# Fitting a helical minibinder to an hxlR-type domain

How can a small protein cover exposed hydrocarbon while satisfying the charges around it? This site on an HTH hxlR-type domain-containing protein from the Parcubacteria group poses that problem, setting phenylalanine, proline and valine among lysines, arginines and glutamates.

Target sequence: MNILQNSQYQKILSHGMKMLGDAWILLIIDQLRKKEKRFSQIEKEILNINPVTLTKRLKKMEQCHLIERDEQAKQTVYYRLTERGQELLPIIDSIEAYIHKHVQAEDCICKKDQ

Starting 67-residue minibinder: SEREELRRIARKFSRSSRDYARENGEDSSPFTELAREVEEASSEDELDAVIYRTDSDLEEILDRLEQ

Modelled complex:
Amino acid sequence: MNILQNSQYQKILSHGMKMLGDAWILLIIDQLRKKEKRFSQIEKEILNINPVTLTKRLKKMEQCHLIERDEQAKQTVYYRLTERGQELLPIIDSIEAYIHKHVQAEDCICKKDQ
Amino acid sequence: SEREELRRIARKFSRSSRDYARENGEDSSPFTELAREVEEASSEDELDAVIYRTDSDLEEILDRLEQ
Repeated sequence: MNILQNSQYQKILSHGMKMLGDAWILLIIDQLRKKEKRFSQIEKEILNINPVTLTKRLKKMEQCHLIERDEQAKQTVYYRLTERGQELLPIIDSIEAYIHKHVQAEDCICKKDQ
Repeated sequence: SEREELRRIARKFSRSSRDYARENGEDSSPFTELAREVEEASSEDELDAVIYRTDSDLEEILDRLEQ
């Protein structure tokens, strides 16, 4: 492996991992899984997201071609997944499966609720 | 209600954007006006319009800060 190919691979991996490691981006994609949504519908469903943070993430996701903005009449905007954004859903499914199995519930808290 | 939940979201958005503008040395007065419009809005459509305009004004600030 020559050093140039290794360096380019590391740049690509670093960029992709920063995007895929962003919890807000992943939560937004999950919210858009079944249908397009307005800003308020997304904000309402993501626990504790600051609206400014949501705006920043939606702007970045659009720039990265993960979502599309659809401006409707009456100053209404809907967001929906692009085909590229939809390709992240299996990854999110795997993360959610891991969380369901191992985080918060089953090892420490789930026993108390029973 | 759906309208009052939407009002809470619009209120949070306009106020958070106002604070963001102030923290970054930007003009916060558009968000002060939008916060007033949140309380005067009488319909979900009016509240959606406030959210839309808040987003638009905030995006202009974000574009400036990227430069």

The binder meets the site with helices 1 and 3. Every edit is to the binder, and each variant is compared with the parent, the best design so far. All structures here, and every gain, loss or tie in binding, come from computation rather than measurement.

## 1. What does Y20D+Y52W do to the starting design?

Predicted affinity decreases sharply. In the parent, Y20 on helix 1 rests against target V52 and K56, while Y52 on helix 3 hydrogen-bonds to target E71 and lies against Q75 and V77. Aspartate removes one ring, and tryptophan enlarges the other and drops its hydroxyl. The variant has no reliable placement, so neither edit can be singled out.

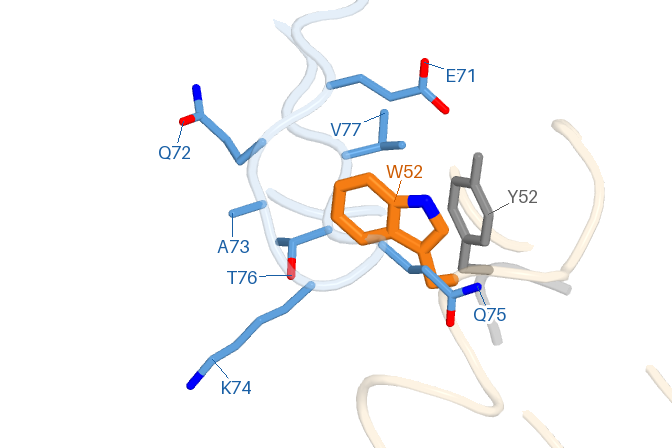
Y52W near target E71, Q75 and V77, overlaid on the parent's pose, with the old side chain gray, the new one orange and target residues blue. The close-ups each come from a single predicted structure, whose polar contacts are dashed; a bond that most other predictions lack is treated as absent in the text.

## 2. How does E2D+E5D+S16A+L62Y fare?

Computed binding goes down. D5 gains a salt bridge to target K44, and Y62 keeps leucine's contacts with target K56 and K59 while hydrogen-bonding to T55. D2 and A16 touch little or nothing. Elsewhere, binder I9 loses its packing on target K44, and binder Y52 its packing on E71. New polar contacts need not mean a better fit overall.

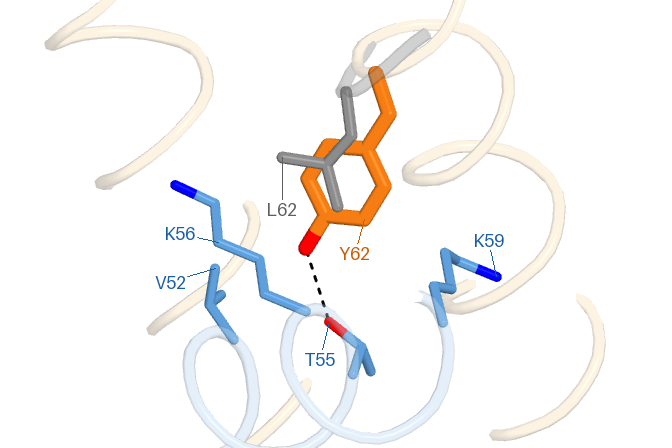
L62Y beside target T55, K56 and K59.

## 3. What happens when I9V trims a single carbon?

The edit is predicted to boost binding. On helix 1, isoleucine lies against target E43 and K44, whereas valine meets F39, S40 and E43. Binder E2 also picks up a salt bridge to target R38. The smaller side chain may let the helix settle more comfortably. This variant becomes the parent.

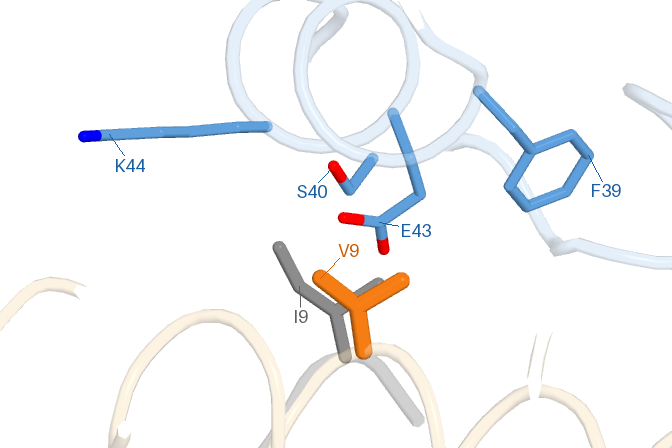
I9V with target F39, S40, E43 and K44.

## 4. What comes of Y20F+D48E+D55E+D57N?

Predicted affinity increases, and all four edits carry forward. F20 keeps the packing on target V52 and K56 without a hydroxyl. On helix 3, E48 retains the salt bridge to target R38, now also packing against it and hydrogen-bonding to S40. E55 trades a bridge to target R69 for contact with F39 and a hydrogen bond to Y79. N57 has no lasting partner. Glutamate's extra reach plausibly helps, though no edit is isolated.

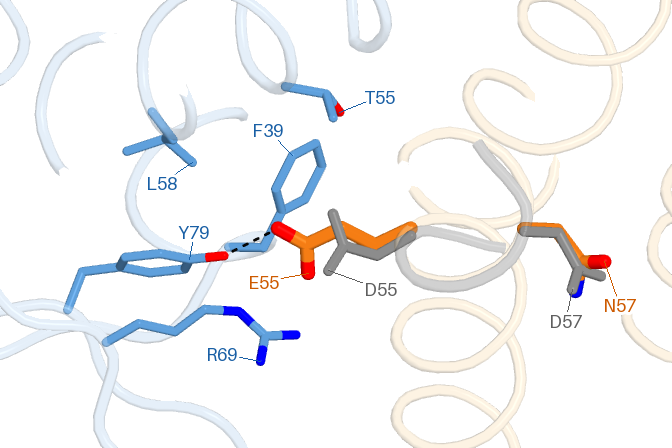
D55E and D57N, with target F39, R69 and Y79.

## 5. Do the hydroxyls of V9T+F13Y matter?

Computed binding is essentially unchanged, so the parent stays. T9 hydrogen-bonds to target E43, and Y13 to target T55 while still covering F39 and P51. Meanwhile, binder K12 loses its hydrogen bond to the target's I49 backbone, and binder E48 its bond to S40. Gains and losses may cancel.

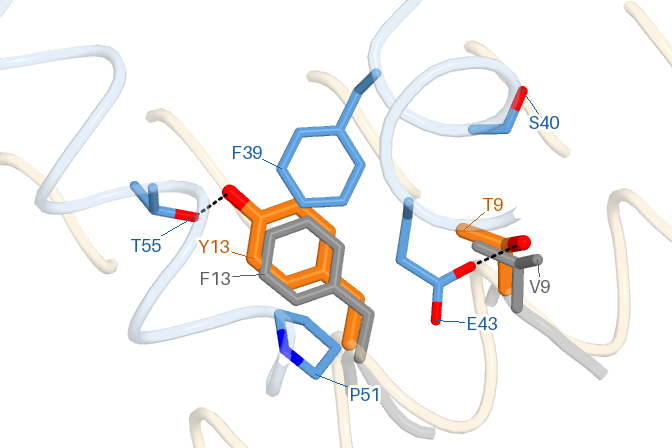
V9T and F13Y among target F39, E43, P51 and T55.

## 6. What about S29A, on helix 2?

Predicted affinity holds level. Neither serine nor alanine makes steady contact with the target, which fits a position outside the interface. The edit is not kept.

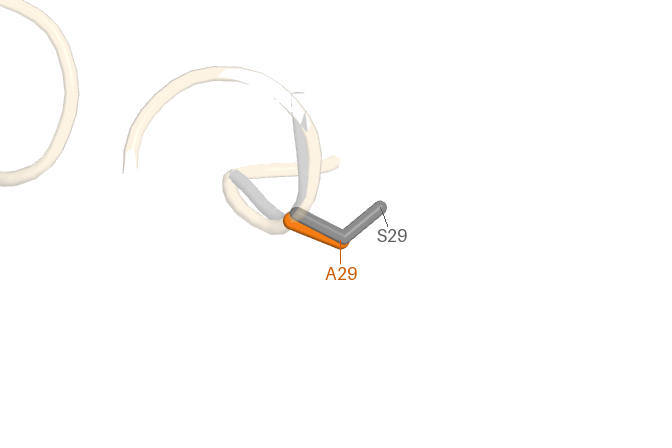
S29A, with no target residue near enough to draw.

## 7. How does the interface respond to S16W+L62T?

Computed binding goes down steeply, and no dependable pose emerges. The parent's S16 only grazes target N50, P51 and V52, but that need not mean there is room for tryptophan. Threonine also shortens the side chain lying along target K56 and K59. Crowding, lost packing or both could be responsible.

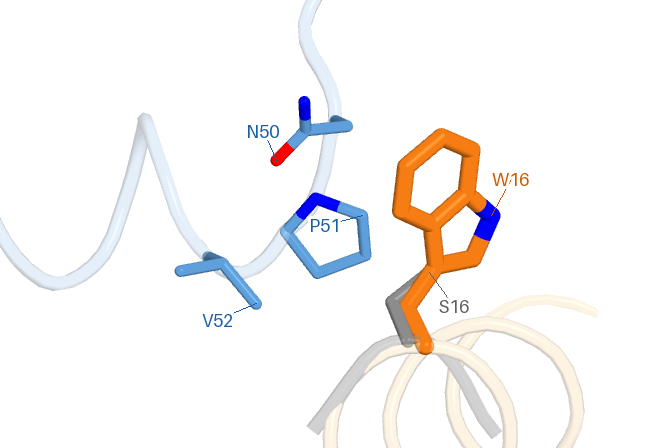
S16W next to target N50, P51 and V52.

## 8. What does L62D do between two lysines?

It is predicted to diminish binding. Aspartate still touches target K56 and forms a salt bridge with K59, but loses leucine's packing on K59. Lysine has a long hydrocarbon stem, and covering it appears to be worth more here than pairing with its charged tip.

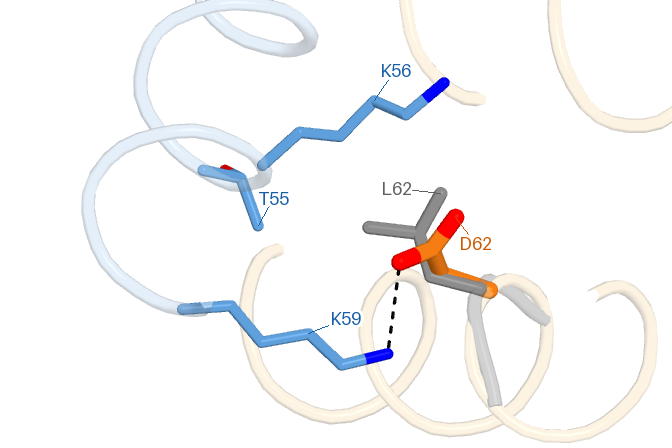
L62D beside target K56 and K59.

## 9. Where does R53E+E55I leave the design?

Predicted affinity stays about the same, and the parent stands. Position 53 only brushes target Q75 either way. I55 keeps contact with target F39 but cannot hydrogen-bond to Y79, and binder K12 loses its polar links to target E43 and I49. The contacts do not explain why these losses cost so little.

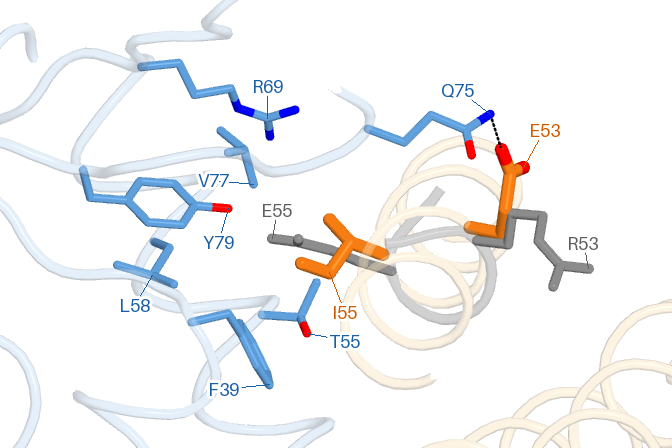
E55I and R53E, with target F39, Q75 and Y79.

## 10. What is the effect of Y52S+D63E?

Computed binding goes down. E63 preserves the salt bridge to target K59 and adds packing there. Serine, however, loses all of tyrosine's contacts with target E71, Q75 and V77. The missing ring is the likelier cause, although the edits come together.

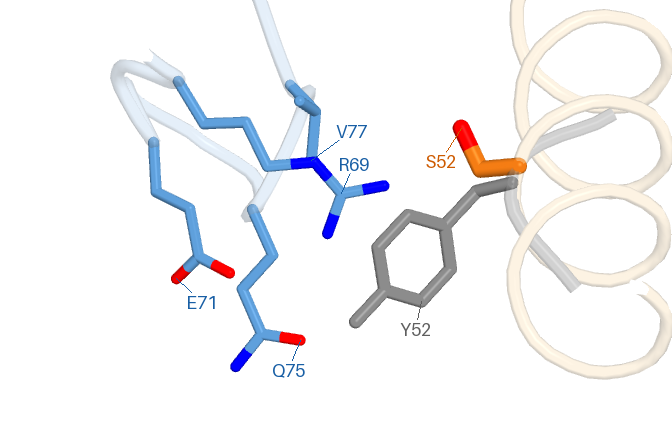
Y52S facing target E71, Q75 and V77.

## 11. How do the acids of I51E+E59D perform?

Predicted affinity decreases. I51 on helix 3 simply packs against target F39. Glutamate adds a salt bridge to target R38 and hydrogen bonds to S40 and the F39 and S40 backbone, while binder E48 loses its bond to S40. Position 59 stays marginal. Stripping water from a carboxylate beside a phenyl ring may cost more than these bonds repay.

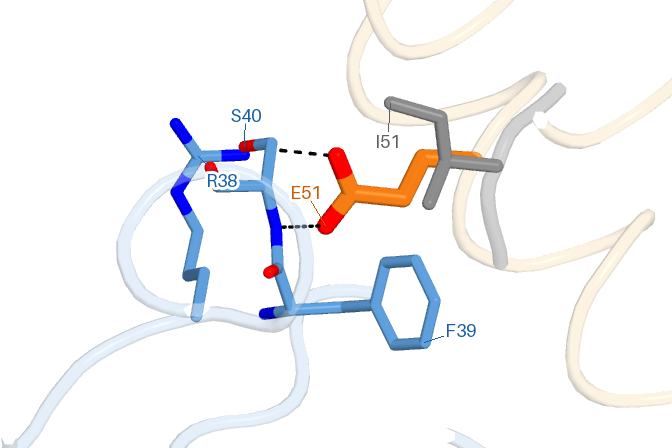
I51E against target R38, F39 and S40.

## 12. What follows from E2Q+F13N+E55I+D63E?

The combination is predicted to diminish binding. N13 still touches target P51 but no longer F39. Q2 has no steady contact, I55 gives up the bond to target Y79, and E63 keeps the bridge to K59. Binder K12 again loses its polar links. Since E55I appears in a neutral variant, suspicion falls more on removing the F13 ring.

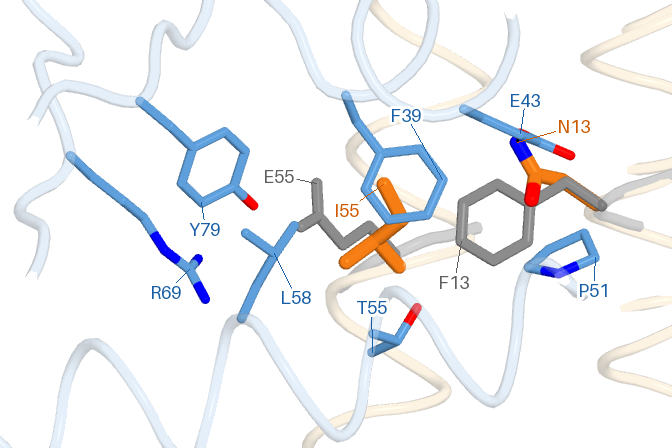
E55I and F13N around target F39, P51 and Y79.

## 13. What does K12I+S17N+I51W+Y52R bring?

Predicted affinity decreases greatly, with no trustworthy pose. Isoleucine cannot reproduce K12's salt bridge to target E43 or its bond to the I49 backbone. Tryptophan adds bulk where I51 meets target F39, and arginine replaces the Y52 ring. S17 scarcely touches target V52 to begin with. The blame cannot be apportioned.

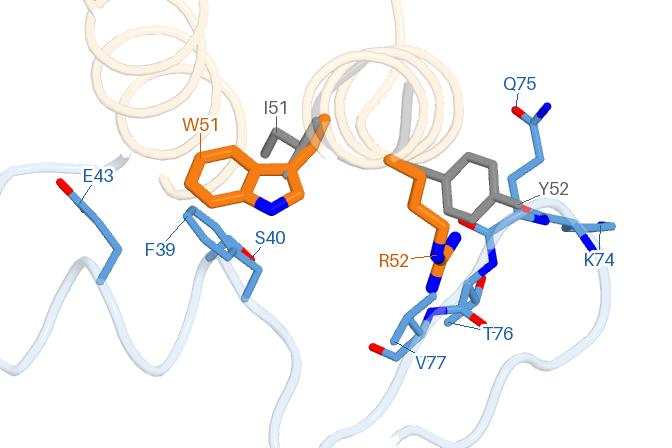
Y52R and I51W overlaid on the parent's pose, near target F39, Q75 and V77.

## 14. How does V9N+A49T+Y52H+L58D turn out?

Computed binding goes far down. N9 only skims target E43, H52 keeps just the contact with target V77, and D58 largely loses leucine's packing on target V52 and T55. Position 49 remains peripheral, while binder K12 loses its contacts. Polar replacements seem to loosen both helices at once.

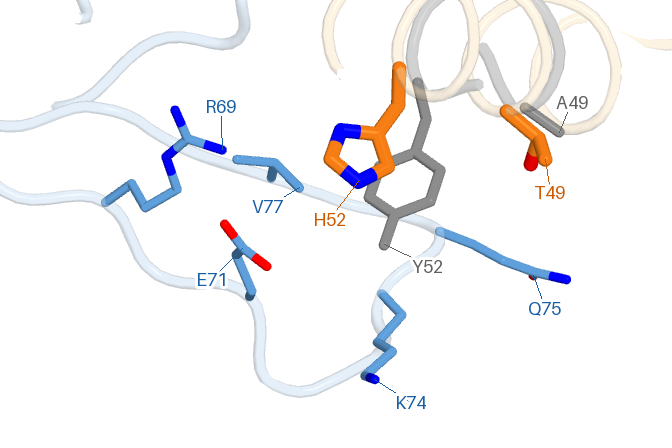
Y52H and A49T near target E71, Q75 and V77.

## 15. What do the leucines of E44L+E59L change?

Predicted affinity increases, and both edits are kept. On helix 3, E59 only grazes target T55, K59 and R69, whereas L59 packs against T55 and K59. Binder E55 also gains a salt bridge to R69. Position 44 has no steady contact before or after, so L59 is the more plausible contributor, though it is not tested alone.

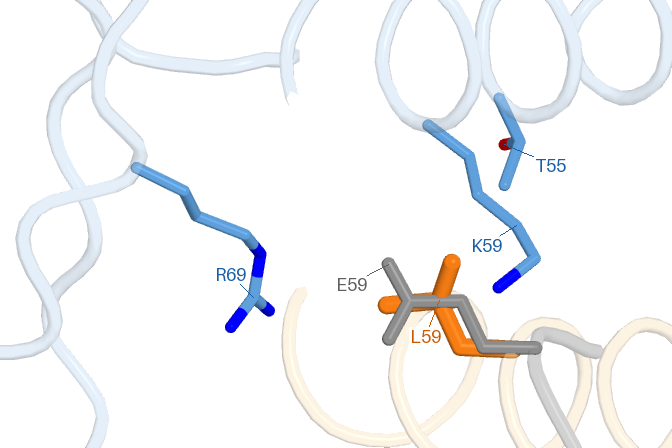
E59L with target T55, K59 and R69.

## 16. What results from F20L+E48K+A49P+E66H?

Computed binding goes down. L20 hardly reaches target V52 and K56. K48 puts a positive charge beside target R38 in place of a salt bridge, and H66 loses the bridge to target K59. P49 still just brushes target Q75, and proline may strain helix 3. New hydrogen bonds from binder Q67 to target K56 and K59 apparently fail to compensate.

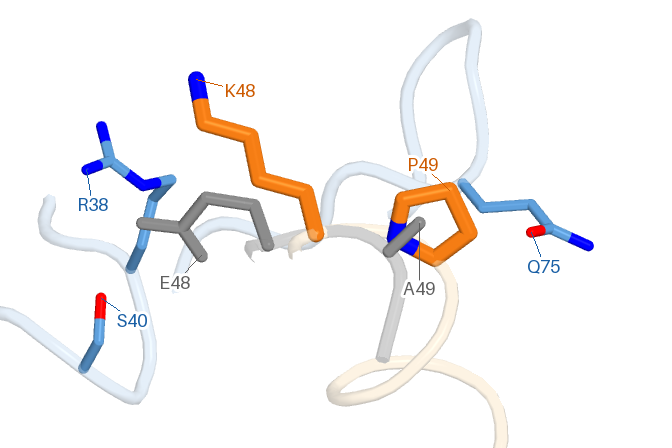
E48K and A49P near target R38, S40 and Q75.

## What does this target want from a binder?

The best design is variant 15, which carries I9V+Y20F+E44L+D48E+D55E+D57N+E59L. Its modelled interface is confident, and its predicted affinity is far above that of the starting design.

Final sequence: SEREELRRVARKFSRSSRDFARENGEDSSPFTELAREVEEASSLDELEAVIYRTESNLLEILDRLEQ

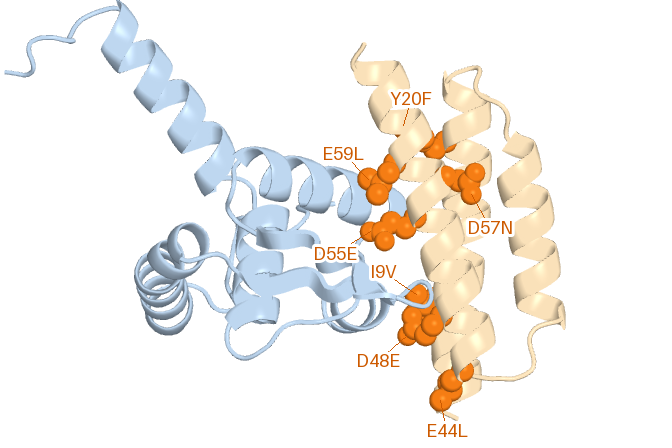
The final complex, with the target pale blue, the binder pale orange and side chains that differ from the start as orange spheres.

The predictions favor a hydrophobic middle. On helix 1, that means a compact valine at 9, an aromatic ring at 13 over target F39 and P51, and another at 20 over target V52 and K56. On helix 3, it means I51 against target F39, with leucines at 58, 59 and 62 covering target V52, T55 and the stems of K56 and K59. Binder Y52 supplies both a ring and a hydroxyl near target E71, Q75 and V77.

Around this middle, they favor matched charges: binder K12 with target E43, binder E48 with target R38, and acids at 63 and 66 with target K59. Binder E55 reaches target R69 and Y79, though that position appears more tolerant.

They disfavor an acid at 62 and, less certainly because those edits come in groups, acids at 51 or 58, a positive charge at 48, tryptophan at 16 or 51, and any tested replacement of Y52. Above all, they caution against giving up snug packing merely to add a salt bridge or hydrogen bond.